Interviewer: The target is a DUF960 domain-containing protein from Bacillus: MKIFNLYRQCYGTASIDKILPSIITKSIWDFFKTQIIMRSNTKSLLSYKHIFNLKLEDNYLVLNYQQENLDFEIRSKTNVIVDNLPMEQSIWIIDNGKSFIMMLPSDY

The starting nanobody, numbered sequentially, is: QVQLQESGGGLVQAGGSLRLSCAASGRTFGILAMAWFRQTPGKEREFVAAIDVRFDSPLYADSVKGRLTISRGNAKNTVSLQMNVLKPDDTAVYYCAAYTLSGDDFSKYWGQGTQVTVSS

This is the structural model for those sequences.
């Protein structure tokens, strides 16, 4: 049984702050929080690990969202314009029971 | 305060189609998502579908996947529910909901409901 708390604090690791502009981290948080609130009305399983793969398409940020061990994937082209993305990035949001933590896989 | 107005309900034969619409008004700035629920007499409201209005990302209950489609409407702060291949079991009052976030405060607003009746 998975436990979900809509009022948890959201943090980023120091690595995230160094690599990603705040407009990108804000977009990921906005998308994630909306996904969580929408799913609060369902009996869907919630993973502790939420995976975001970032890409650019015509300078627009594209989010590819997955939950670990669940067979789904959501692709969303945002209206956030980014001149460059240092590299294609895998970004995780980890639910540690008290907080949601945005991190790089290497921060785990 | 957010006000929600549903439309498009009615009577339809099994196998037919209906399109429901919901428009939000009032303080709509903080709407993150809109959703459809349904309720039959004697039962709790059942989740049908939701959509992230900013990122256009839909979510469906398993029981309706493939037959019902939620989408953003043409007008701002409007969502639609396209209902195809309707069955008598789809008979219910359909409610629109909106989810808002202001600071750390989540709120959920309901419409008045619209009746959908599917005859065999």
């Amino acid at each position: 049984m998975k436990i979900f708390n809509l009022y948890r604090q959201c943090y980023g690791t120091a690595s995230i702050d160094k690599i990603l502009p705040s407009i990108i981290t804000k977009s990921i948080w906005d998308f994630f929080k909306t996904q969580i609130i929408m799913r609060s009305n369902t009996k869907s399983l919630l993973s502790y690990k939420h995976i975001f793969n970032l890409k650019l398409e015509d300078n627009y940020l594209v989010l590819n969202y997955q939950q670990e061990n669940l067979d789904f994937e959501i692709r969303s082209k945002t209206n956030v314009i980014v001149d460059n993305l240092p590299m294609e990035q895998s970004i995780w949001i980890i639910d540690n029971g008290k907080s949601f933590i945005m991190m790089l896989p290497s921060d785990y | 305060q957010v006000q929600l107005q549903e439309s498009g309900g009615g009577l339809v034969q099994a196998g037919g189609s209906l399109r429901l619409s919901c428009a939000a008004s009032g303080r709509t700035f903080g709407i993150l998502a809109m959703a459809w629920f349904r309720q039959t007499p004697g039962k709790e409201r059942e989740f049908v579908a939701a959509i992230d209005v900013r990122f256009d990302s839909p979510l469906y209950a398993d029981s309706v996947k493939g037959r019902l489609t939620i989408s953003r409407g043409n007008a701002k702060n409007t969502v639609s529910l396209q209902m195809n291949v309707l069955k008598p079991d789809d008979t219910a009052v359909y409610y629109c909901a909106a989810y808002t976030l202001s600071g750390d405060d989540f709120s959920k607003y309901w419409g008045q409901g619209t009746q959908v009746t599917v005859s065999s």

Designer: All structures and outcomes here are inferred from computed models of the complex, not measured.

Interviewer: What happens with F to Y at binder position 55 and Y to E at 99?

Designer: The pair is predicted to be severely damaging. Originally, F55 in CDR2 rests against target D30, F31 and T78, while Y99 in CDR3 covers target I37 and hydrogen-bonds to N41. Added polarity may suit neither site, but the variant cannot be placed reliably.

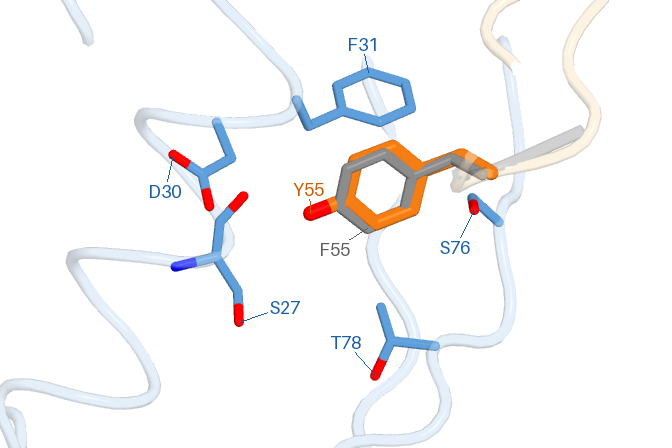
F to Y at 55, overlaid on the earlier pose near target D30, F31 and T78, with the old side chain gray, the new orange and the target blue. Only one of the repeated predictions is pictured each time, with dashes for its possible hydrogen bonds; the text counts only contacts that most of the models share.

Interviewer: And L to Y at 32 with A to M at 33, in CDR1?

Designer: That ranks far worse than the start, with no dependable pose. Binder L32 only grazes target T34, and A33 sits against target M38. Larger side chains may crowd this helix.

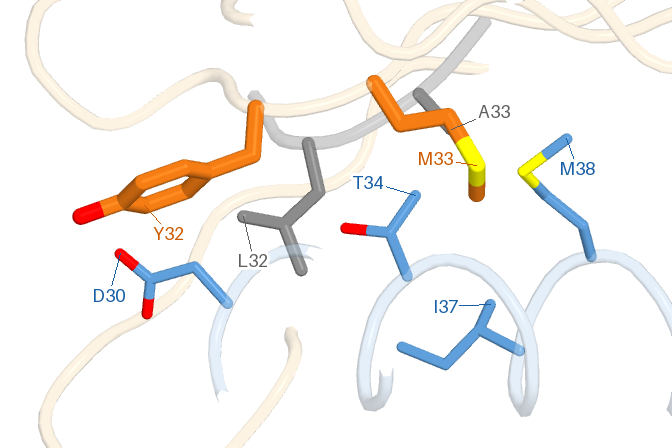
L to Y at 32 and A to M at 33, near target T34, I37 and M38.

Interviewer: What about F to Q at 55 and Y to R at 99?

Designer: These are computed to be highly unfavorable. Flexible polar chains replace the rings lying against target F31 and I37, plausibly sacrificing hydrophobic packing, though the new arrangement is uncertain.

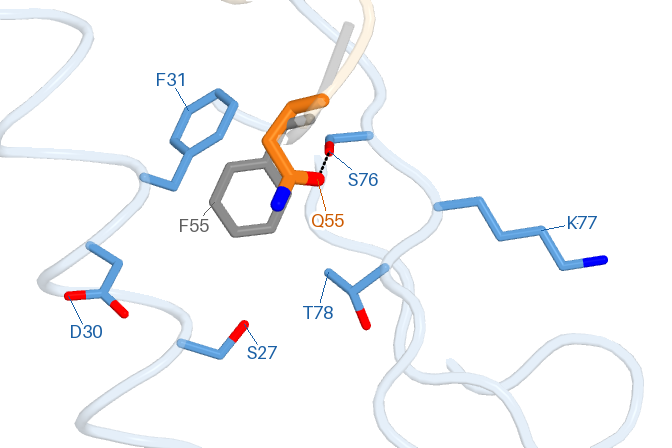
F to Q at 55, near target D30, F31 and T78.

Interviewer: How do I to V at 51 and S to T at 57 fare?

Designer: They rank better, making this the current lead. Binder position 51 hardly reaches target M38 either way. T57 keeps serine's hydrogen bond to target Q35 and, with an extra methyl, also packs against I74. Binder R54 gains a hydrogen bond to target S27, while framework F47 loses contact with target N41. The threonine is an appealing explanation, but neither replacement appears alone.

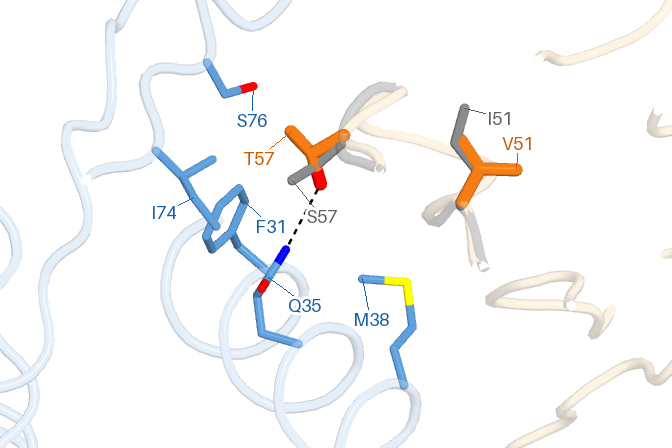
I to V at 51 and S to T at 57, near target Q35, M38 and I74.

Interviewer: Suppose that lead takes L to H at 32 and L to R at 59?

Designer: Binding is predicted to diminish sharply, and no reliable pose emerges. Binder L32 is peripheral, but L59 lies against target M38 and R39. Arginine there might repel R39, although the histidine could contribute too.

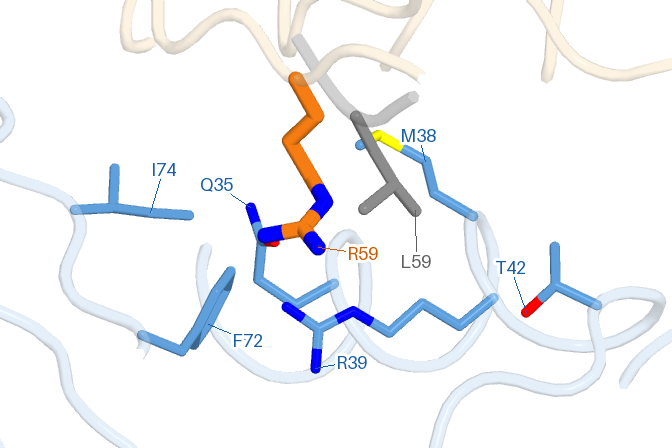
L to R at 59, near target M38 and R39.

Interviewer: What does Y to V at 99 do alone?

Designer: It ranks far worse. The lead's tyrosine packs against target I37, and the valine design has no trustworthy pose. Hydrophobicity alone seems insufficient; the ring's reach probably matters.

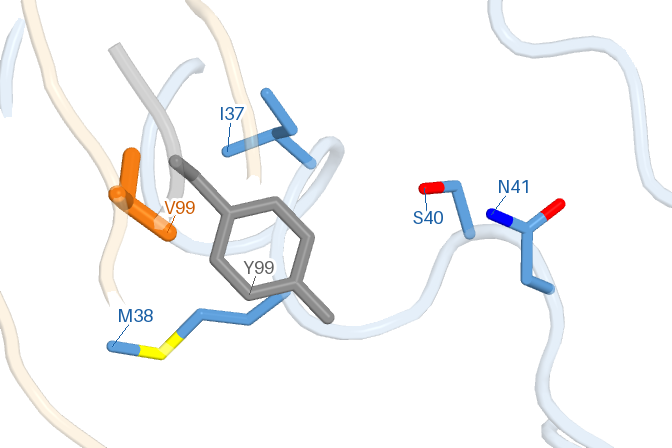
Y to V at 99, near target I37 and N41.

Interviewer: And R to Y at 54 with L to P at 59?

Designer: This design is predicted to be very damaging. Binder R54 makes a salt bridge with target D30 and a hydrogen bond to S27. Tyrosine lacks the charge, and proline could distort the backbone beside target M38 and R39. Without a credible pose, both remain conjectures.

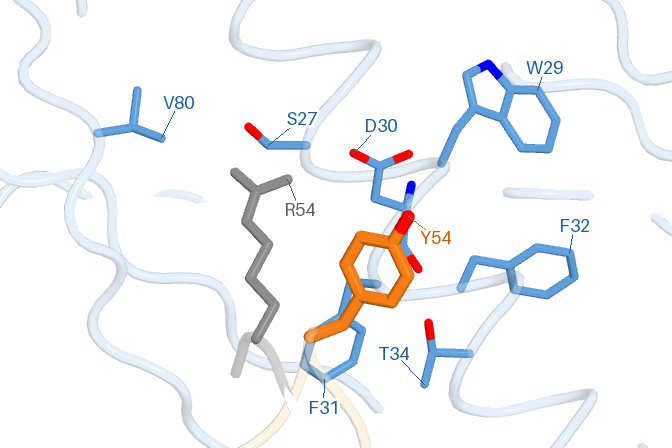
R to Y at 54, overlaid on the earlier pose near target S27 and D30.

Interviewer: How about A to G at 50 and D to N at 52?

Designer: They are computed to be strongly unfavorable, leaving the pose unresolved. In the lead, A50 touches target M38 and D52 touches target T34. Removing a methyl and a charge might loosen that fit or reshape CDR2.

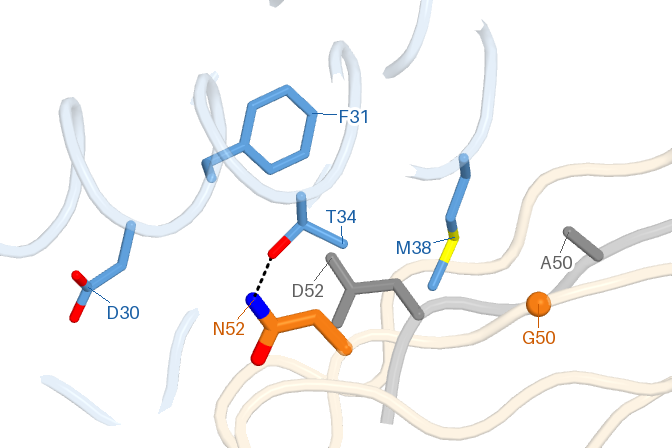
A to G at 50 and D to N at 52, near target T34 and M38.

Interviewer: What comes of D to N at 104 and F to V at 106?

Designer: They are predicted to boost binding, and both carry forward. Previously, binder D104 skimmed target Y7, and F106 packed against target L6 and I37. Now N104 forms a backbone-to-backbone hydrogen bond with L6. V106 pairs likewise with target I3 and F4, and packs against both, plus L6 and I37. Binder L101 also reaches L6, and D105 hydrogen-bonds to target N5.

CDR3 appears to run alongside the target's N-terminal strand. Valine favors strand conformations, which could help, but the credit belongs to the pair.

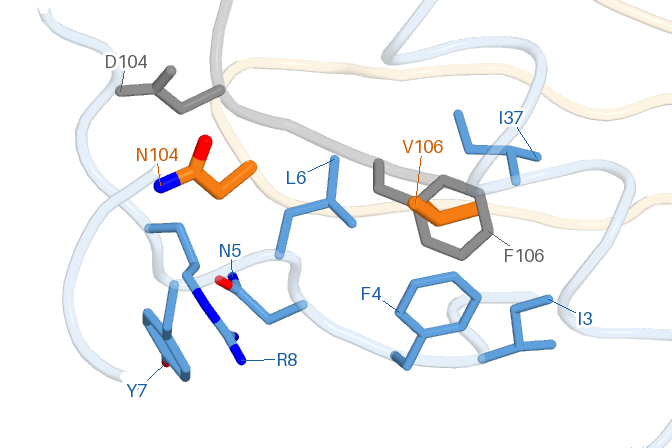
D to N at 104 and F to V at 106, near target I3, F4, L6 and I37.

Interviewer: What about A to W at 50 and K to Y at 108?

Designer: That ranks far below the current lead, with no convincing pose. Tryptophan may not fit where alanine meets target M38. Binder K108 pairs with the backbone of target M1 and packs against I3, so tyrosine could also disturb that end.

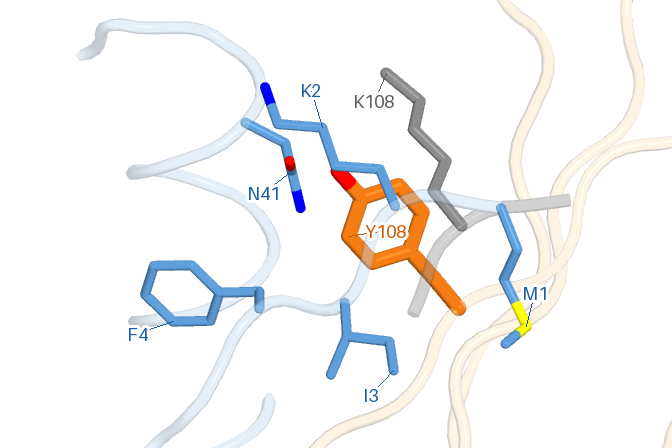
K to Y at 108, near target M1 and I3.

Interviewer: And S to T at 107?

Designer: It is predicted to be tolerated, ranking about level, so the lead keeps serine. Serine brushes target M1, K2 and I3; threonine packs against M1 and K2. The closer contact brings no evident advantage.

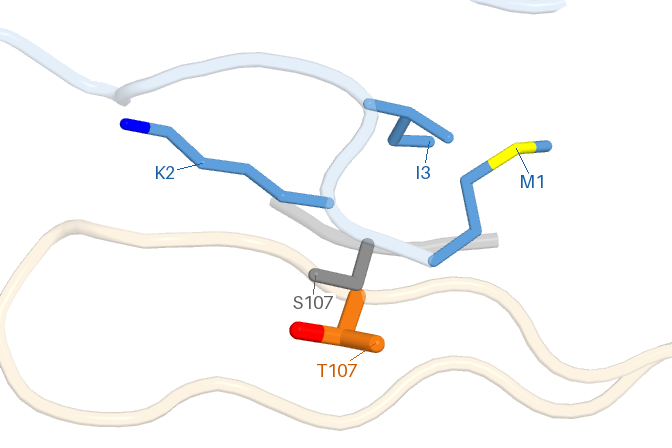
S to T at 107, near target M1, K2 and I3.

Interviewer: How do L to F at 32 and D to E at 105 compare?

Designer: They rank worse. Binder F32 sits more closely against target T34 and I37, but E105 loses aspartate's salt bridge to target K2 and hydrogen bond to N5. The longer side chain may misplace the charge. Binder R54 also loses its bond to target S27, and L101 its contact with target L6, so the cause is not isolated.

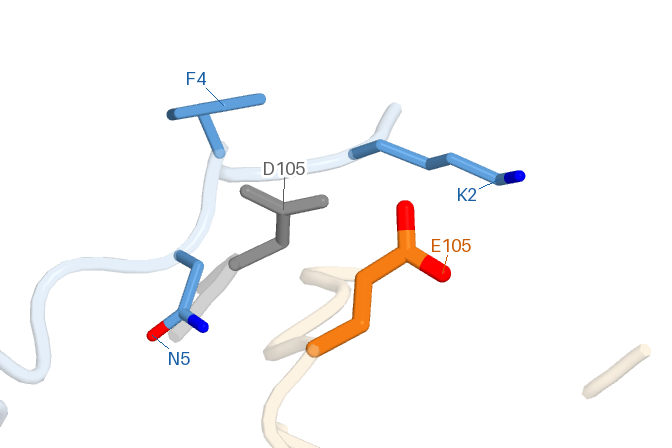
D to E at 105, near target K2 and N5.

Interviewer: What does Y to K at 99 give?

Designer: It is computed to be very unfavorable. Lysine still contacts target I37, reaches I3 and hydrogen-bonds to S40 and nearby backbone, but tyrosine's bond to N41 disappears. Binder F37 loses target N41, and L59 loses target M38. The new bonds apparently cannot substitute for the ring's fit.

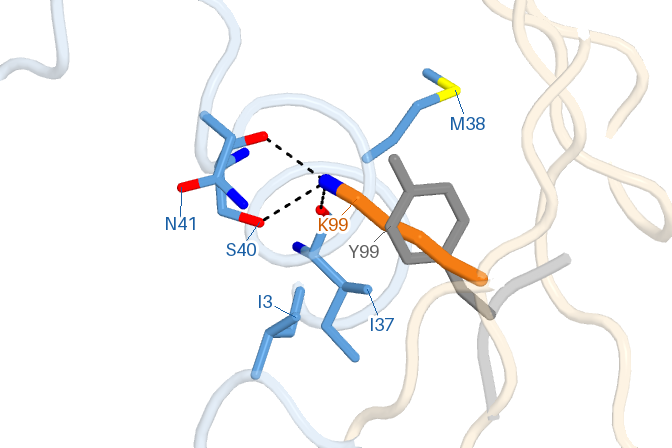
Y to K at 99, near target I37, S40 and N41.

Interviewer: And K to R at 108?

Designer: That is predicted to be advantageous and becomes the current lead. Arginine retains lysine's positive charge, backbone pairing with target M1 and packing against I3. The contacts do not explain the gain.

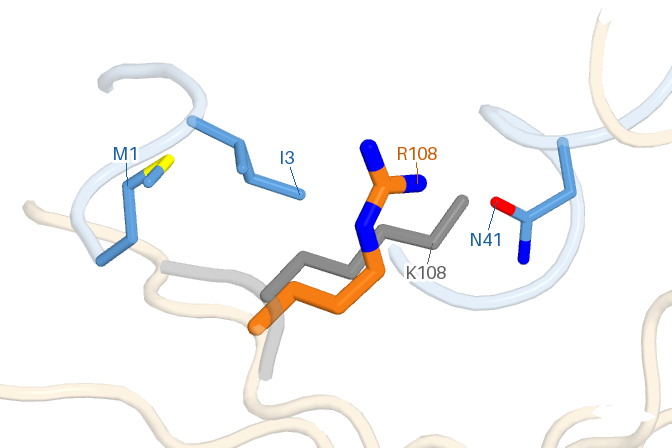
K to R at 108, near target M1 and I3.

Interviewer: What about A to V at 33 with F to Y at 55?

Designer: The design ranks much worse. Binder V33 adds target I37 to its M38 contact. Y55 keeps target F31 and T78, but loses D30 and the hydrogen bond to the backbone-linked site at S76. Bonds from binder R54 to target S27 and T57 to Q35 vanish too. Extra bulk at either position may displace CDR2.

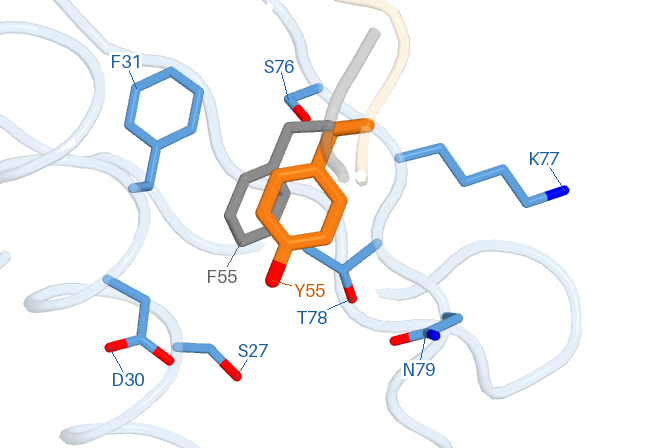
F to Y at 55, near target D30, F31, S76 and T78.

Interviewer: How does L to V at 32 fare?

Designer: It is computed to be neutral and is not kept. Leucine grazes target T34 and I37, whereas valine packs against T34. This edge position seems to accept either aliphatic side chain.

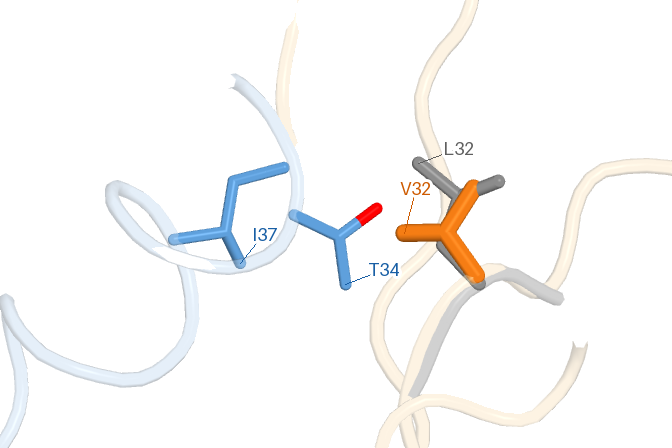
L to V at 32, near target T34 and I37.

Interviewer: And R to L at 54 with S to D at 107?

Designer: Predicted binding diminishes greatly. Leucine touches target D30 but cannot supply arginine's salt bridge or its bond to S27. Binder F55 and T57 also lose their hydrogen bonds to target S76 and Q35. D107 gains packing on target M1 and K2 and a bond to K2's backbone. I suspect the disruption of CDR2 dominates, though the replacements are not separated.

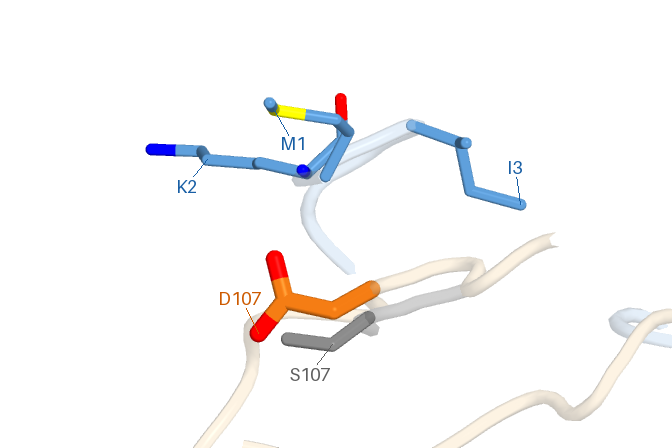
S to D at 107, near target M1 and K2.

Interviewer: What happens with V to I at 106?

Designer: It ranks worse. Isoleucine preserves the backbone pairing with target I3 and F4 and the contact with I37, but both it and binder L101 lose target L6. One extra carbon seems enough to upset the fit.

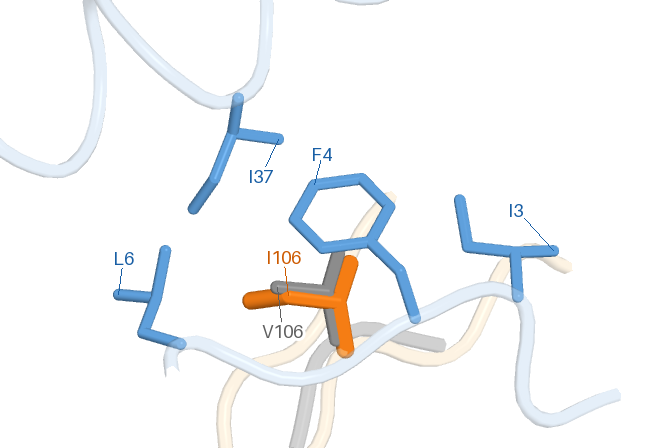
V to I at 106, near target I3, F4, L6 and I37.

Interviewer: And D to E at 52?

Designer: That is predicted to be highly damaging. Aspartate packs against target T34; glutamate additionally reaches F31, Q35 and M38. It hydrogen-bonds to Q35, while binder T57 loses its own bond there. The longer chain may push a charge into a partly hydrophobic patch and displace an existing partner.

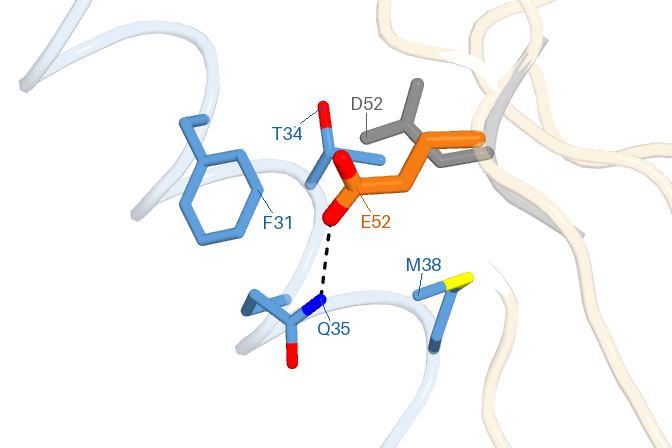
D to E at 52, near target F31, T34, Q35 and M38.

Interviewer: Which design is best overall?

Designer: The one combining I to V at 51, S to T at 57, D to N at 104, F to V at 106 and K to R at 108. It ranks far better than the start, with a confidently predicted interface.

Its sequence is: QVQLQESGGGLVQAGGSLRLSCAASGRTFGILAMAWFRQTPGKEREFVAAVDVRFDTPLYADSVKGRLTISRGNAKNTVSLQMNVLKPDDTAVYYCAAYTLSGNDVSRYWGQGTQVTVSS

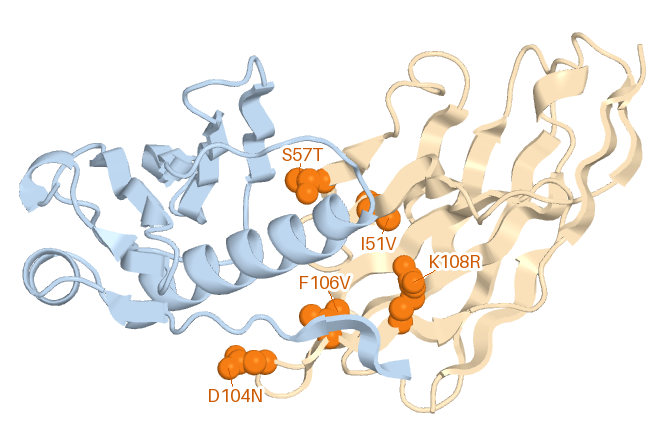
The final complex, with the target pale blue, the binder pale orange and side chains differing from the start as orange spheres.

Interviewer: What does this target want from a binder?

Designer: The predictions favor gripping two regions. Along the target's N-terminal strand, they favor backbone pairing through binder N104, V106 and R108, with compact valine against target I3, F4, L6 and I37, and short, acidic D105 near target K2 and N5.

Along the target's helix, they favor aromatic Y99 against I37 and N41, small A33 and A50 beside M38, and hydrophobic L59 against M38 and R39. Nearby, the preferred binder residues are short D52 at target T34, positive R54 at D30, aromatic F55 at F31 and T78, and T57 between Q35 and I74. Several of these preferences rest on paired replacements and remain tentative.

Binder positions 32 and 107 allow modest variation. The predictions argue against replacing Y99, lengthening D52 or V106, or accepting new contacts at the expense of CDR2's existing hydrogen bonds.